Designing a minibinder against a Bacillota dTTP/UTP pyrophosphatase

We begin with a helical minibinder of 64 residues, which lays its first and third helices across a helix and a neighboring strand of its target, a dTTP/UTP pyrophosphatase from Bacillota.

Here is the target: MKKIILASSSPRRKEILEKYNVNFQIIKSHIDEKISIKDDPFQVVMSLAFQKAEDISKGIDYDAIVLAADTVVYMDRVIGKPKDEGDAYRILESLSGKEHLVITGIAIIDTSSKKKIVDYEITKVKFRELQPEKINSYISTGEFKDKAGAYGIQGYGEILVDWIEGPYSNVVGFPIVKIDKLLEKHFSTKIL

And here is the starting binder: MDKLDKFEEKRLKLLSEDDLEKAKELKKELDEFVEENEAEFSEEDKMRVKATRSMIKKMLESEE

Every structure and every effect on binding described here is computed rather than measured.

On the binder's first helix, E8 hydrogen-bonds to target Y120. R11 hydrogen-bonds to the backbone of target V118, forms a salt bridge with D119 and leans on Y120. L12 rests against target I117 and D119, and L15 against target F50 and V118. On the third helix, M47, K50 and A51 gather around target F42, with A51 also meeting Y120. S54 hydrogen-bonds to target D40, and M55 touches target M46 and V118.

Each variant is made from, and compared with, the best design so far, which we call the reference. Changes are always to the binder.

1. We start with E44->R + K58->W, both on the third helix. E44 has no consistent contact, and K58 only grazes target S47. The predicted effect is large and positive, so both changes enter the reference. R44 still has no regular partner, but W58 spreads over target Q43, M46, S47, F50 and V118, while binder M55 eases away from V118. A broad ring covering this largely nonpolar patch is a plausible explanation, although neither change is tested alone.

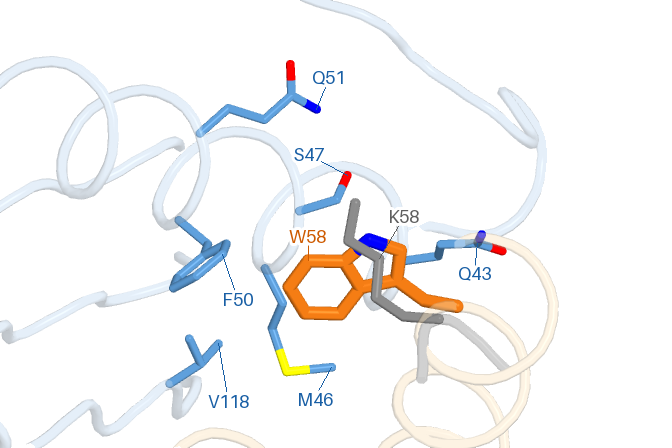
K58->W beside target Q43, M46, S47, F50 and V118, with the old side chain gray, the new one orange and target residues blue. Only one of the repeated predictions is pictured each time, with dashes for its possible hydrogen bonds; the description keeps to bonds found in a majority of the models.

2. Next comes L12->A + K50->Q. L12 lies against target I117 and D119, and K50 against target F42. The calculation is essentially indifferent, and the reference stays. Q50 still touches F42, and A12 makes a backbone-to-backbone hydrogen bond with target V118, while nearby contacts rearrange. Apparently neither the leucine's bulk nor the lysine's charge is essential.

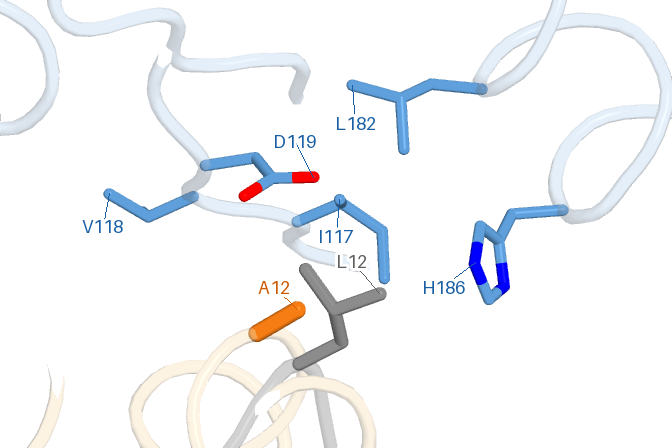
L12->A beside target I117, V118 and D119.

3. Now consider E8->F + L15->M, on the first helix. E8 hydrogen-bonds to target Y120, and L15 sits on target F50 and V118. This pair is strongly disfavored by the calculation. F8 finds no lasting contact, whereas M15 keeps the leucine's partners and adds target K116. An unpartnered aromatic ring may be costly, or flexible methionine may fit less snugly than leucine; we cannot separate the two.

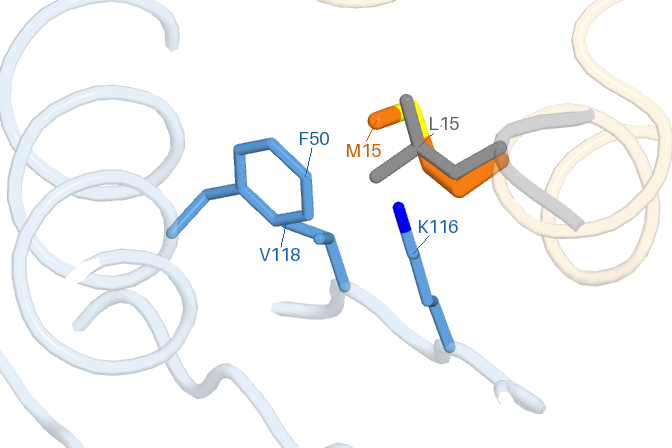
L15->M beside target F50, K116 and V118.

4. Near the end of the third helix we have K57->H + E61->P. K57 touches target I37, and E61 brushes target S36, I37 and Q43. The predicted effect is negative. H57 stays on I37, but P61 loses those light contacts. Proline lacks the backbone hydrogen that a helix uses for bonding, so it may loosen the turn beside binder W58, though the histidine could also contribute.

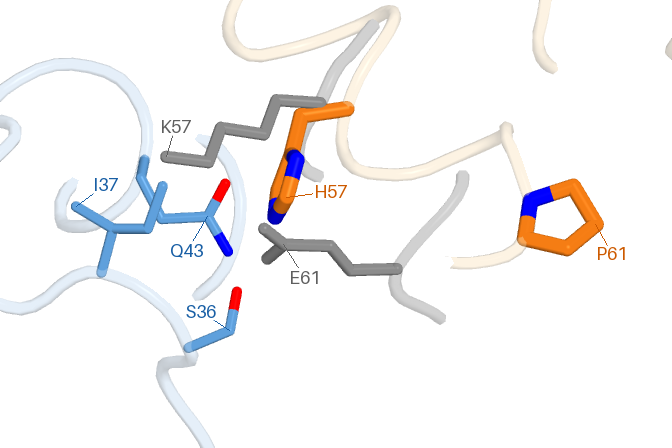
K57->H + E61->P beside target S36, I37 and Q43.

5. L15->T + A51->F alters both contacting helices. L15 meets target F50 and V118, while A51 lies against target F42 and Y120. The calculation strongly disfavors this variant. T15 trades both partners for target K116. F51 adds target M46 and D119, but binder E8 and R11 lose their hold on Y120. The ring probably crowds its neighbors, and short, polar threonine seems a poor cover for the leucine's patch.

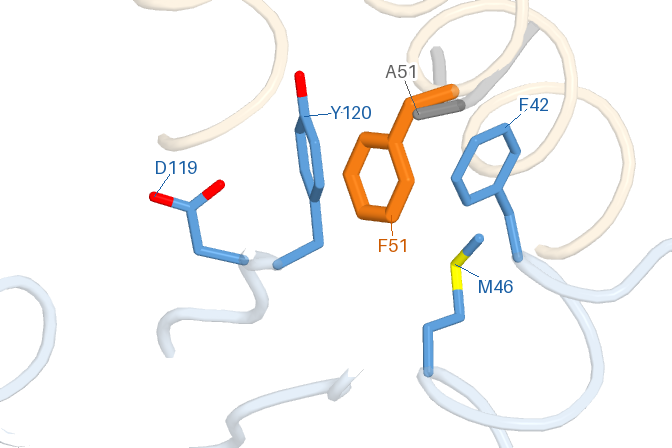
A51->F among target F42, M46, D119 and Y120.

6. With E8->F + A51->Y, we replace two neighbors of target Y120: E8 hydrogen-bonds to it, and A51 touches both it and F42. The predicted effect is strongly negative. The binder can no longer be placed reliably, so we have no new contacts to read. Crowding by a large ring at position 51 is again plausible, but the change at position 8 may share the cost.

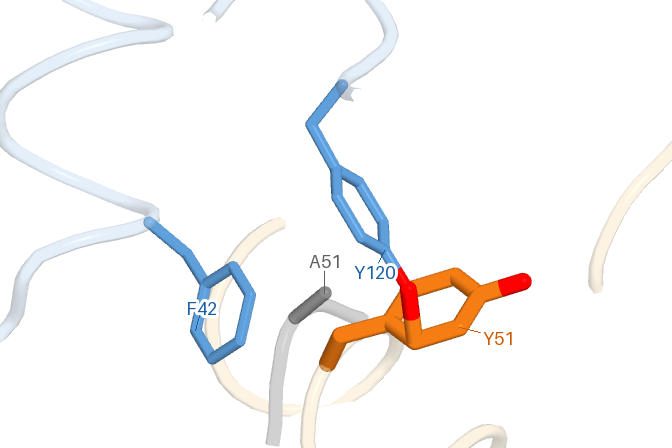
A51->Y beside target F42 and Y120.

7. Take L12->M + M47->F, where L12 contacts target I117 and D119, and M47 contacts target F42. The predicted effect is about neutral, and neither change is kept. M12 retains its partners and adds a backbone hydrogen bond to target V118. F47 extends from F42 to target L101 and I122. Among other shifts, binder L15 loses target V118 and binder W58 loses target M46, so gains and losses may cancel.

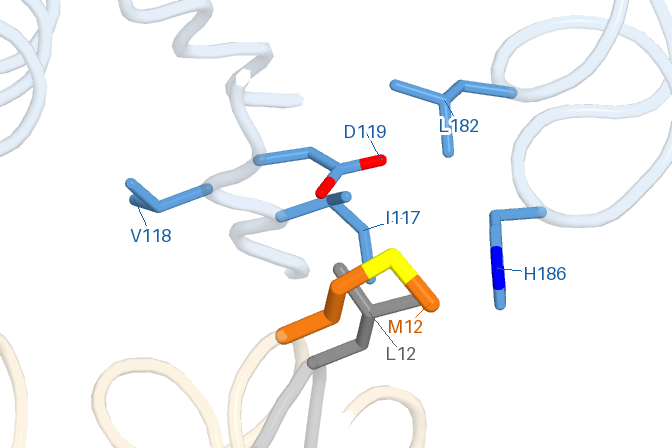
L12->M beside target I117, V118 and D119.

8. In E8->R + L12->N, the original residues supply a hydrogen bond to target Y120 and packing against target I117 and D119, respectively. The calculation shows no clear preference, so the reference stands. R8 comes near the like charge of target K185, while N12 touches I117 and hydrogen-bonds to the V118 backbone. Binder R11 loses its salt bridge to D119 and its contact with Y120, but keeps its own bond to V118. The lost interactions seem replaceable, perhaps offset by new ones such as binder L15 meeting target K116.

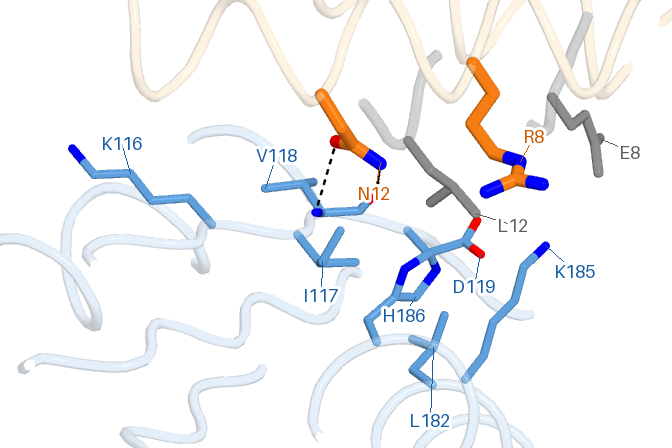
E8->R + L12->N near target I117, V118, D119 and K185.

9. We turn to R11->H + W58->V. R11 engages target V118, D119 and Y120, and W58 covers target Q43, M46, S47, F50 and V118. Here the predicted effect is large and negative. H11 only skims V118, and V58 keeps M46, S47 and F50 but misses Q43 and V118. Both replacements are probably too short to do the original jobs, though their shares of the loss are unknown.

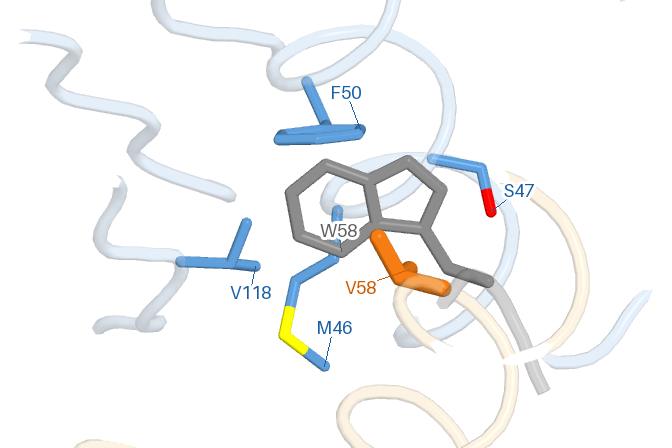
W58->V beside target M46, S47, F50 and V118, with the old binder overlaid on the new pose.

10. E8->K + R11->K puts lysines where E8 bonds to target Y120 and R11 spans target V118 to Y120. The variant is heavily disfavored by the calculation, and its position on the target is uncertain. Since a positive charge at position 8 is tolerated in variant 8, suspicion falls on position 11. Lysine preserves arginine's charge but lacks its flat, hydrogen-bond-rich tip.

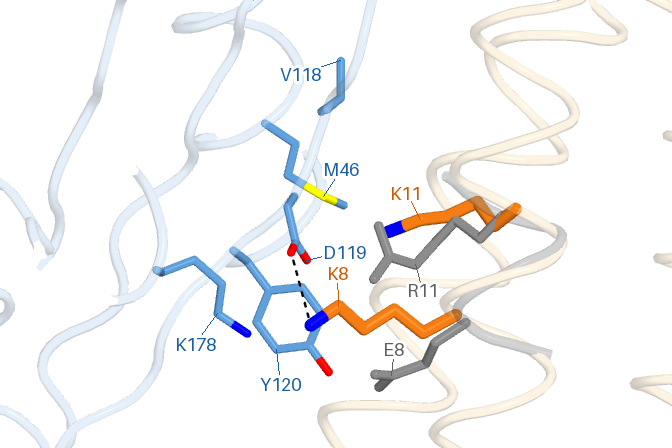
E8->K + R11->K near target V118, D119 and Y120.

11. Back on the third helix, we have R48->Q + A51->E. R48 lightly brushes target Y120, and A51 nestles against target F42 and Y120. A strongly negative effect is predicted, with no dependable arrangement of the complex. Pressing a carboxylate against those aromatic rings would likely strip it of water without offering a countercharge, although losing R48 may matter too.

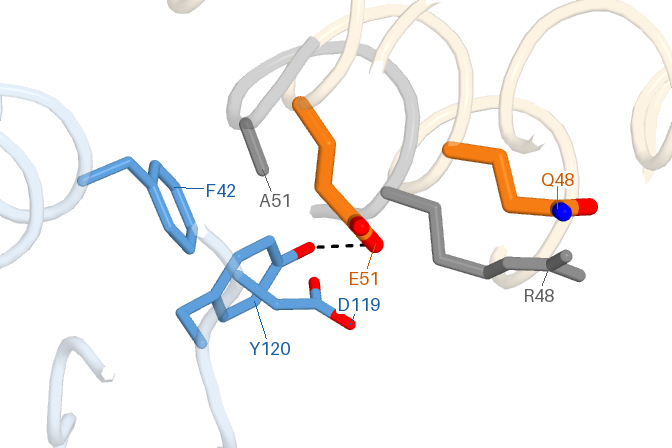
R48->Q + A51->E beside target F42, D119 and Y120.

12. What about E8->G + R11->M? Again, E8 bonds to target Y120, and R11 contacts target V118, D119 and Y120. The calculation sharply disfavors the pair and cannot settle on how the binder sits. Methionine cannot supply arginine's hydrogen bonds, and glycine tends to weaken a helix, so either could be responsible.

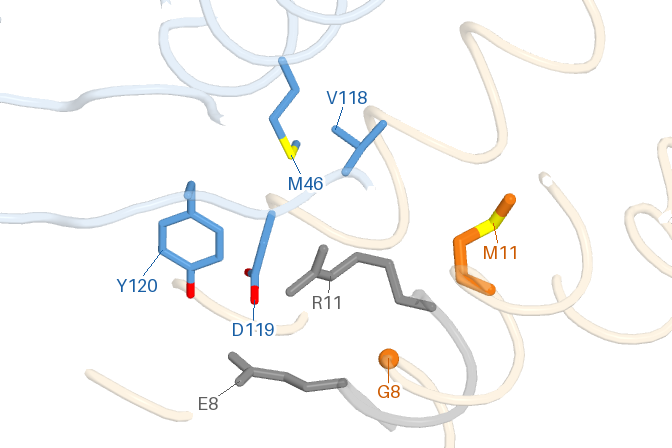
E8->G + R11->M near target M46, V118, D119 and Y120.

13. A51->I + W58->N replaces the alanine against target F42 and Y120, and the tryptophan over the patch around target S47 and F50. The predicted effect is strongly negative, and no trustworthy placement emerges. Branched isoleucine may be too bulky for its space, while asparagine may be too small and polar to cover the tryptophan's surface.

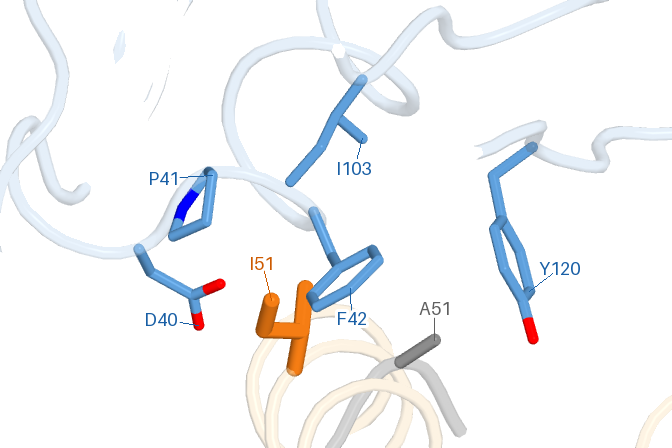
A51->I near target P41, F42 and Y120, with the variant overlaid on the earlier design's pose.

14. Now we look at M47->L + M55->F. M47 rests on target F42, and M55 has only glancing contact with target M46 and V118. This variant is favored by the calculation and becomes the reference. L47 reaches target F42, L101 and I122, and F55 settles onto M46 and V118. Binder W58 gives up M46, while binder E8 draws against target Y120. Fuller nonpolar packing probably helps. F47 reaches the same partners as L47 without a gain in variant 7, which points toward F55 but does not isolate it.

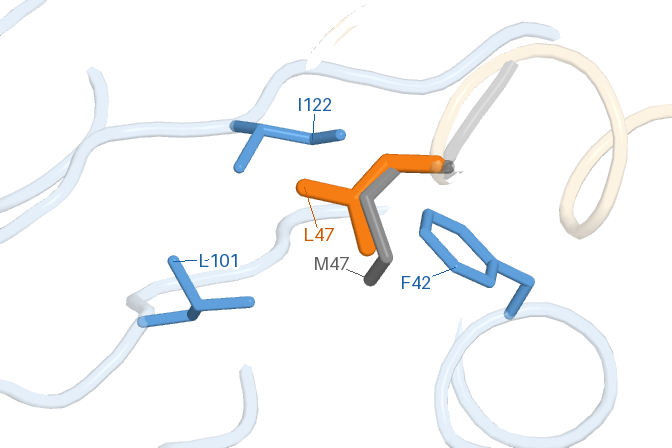
M47->L beside target F42, L101 and I122.

15. On this reference we make L12->S + K50->Q, where L12 touches target I117 and D119, and K50 touches target F42. The prediction is essentially unchanged, and the reference is retained. S12 makes a backbone-to-backbone hydrogen bond with target V118, and Q50 stays against F42. As in variant 2, backbone bonding and nearby repacking may make up for the missing leucine.

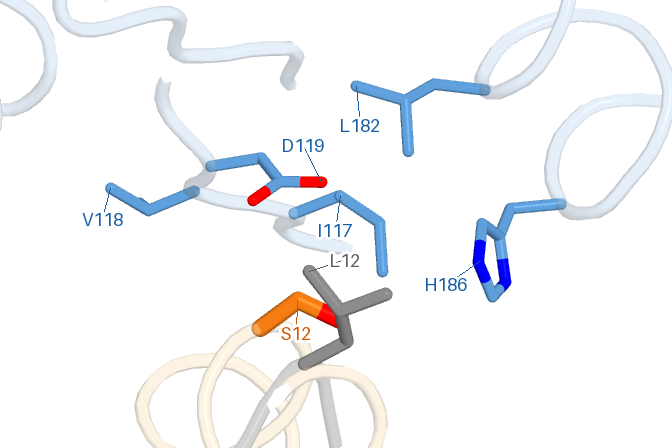
L12->S beside target I117, V118 and D119.

The best design overall is variant 14, carrying E44->R + M47->L + M55->F + K58->W. The calculation strongly favors it over the start and models its interface with confidence.

Its sequence is: MDKLDKFEEKRLKLLSEDDLEKAKELKKELDEFVEENEAEFSERDKLRVKATRSFIKWMLESEE

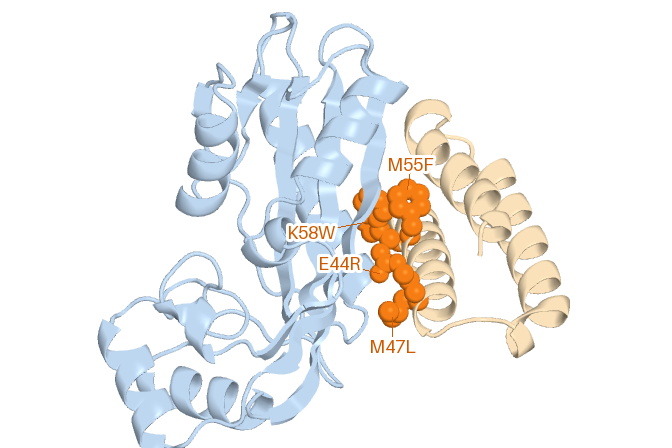
The whole final complex, with the target pale blue, the binder pale orange and the side chains that differ from the start as orange spheres.

So what does this target want? The predictions favor generous nonpolar coverage from the binder's third helix: tryptophan at 58 over target Q43, S47 and F50, phenylalanine at 55 on target M46 and V118, and leucine at 47 against target F42, L101 and I122. They favor keeping position 51 as small as alanine. On the first helix, they favor arginine at 11, bonding to the backbone of target V118, and leucine at 15 on target F50. Binder position 12 accepts varied side chains, and position 50 accepts glutamine.

The predictions argue against bulk or charge at 51, substitutes at 11 or 15, small residues at 58, and possibly phenylalanine or glycine at 8 and proline at 61. Because the changes always come in pairs, each of these single-position preferences remains an inference.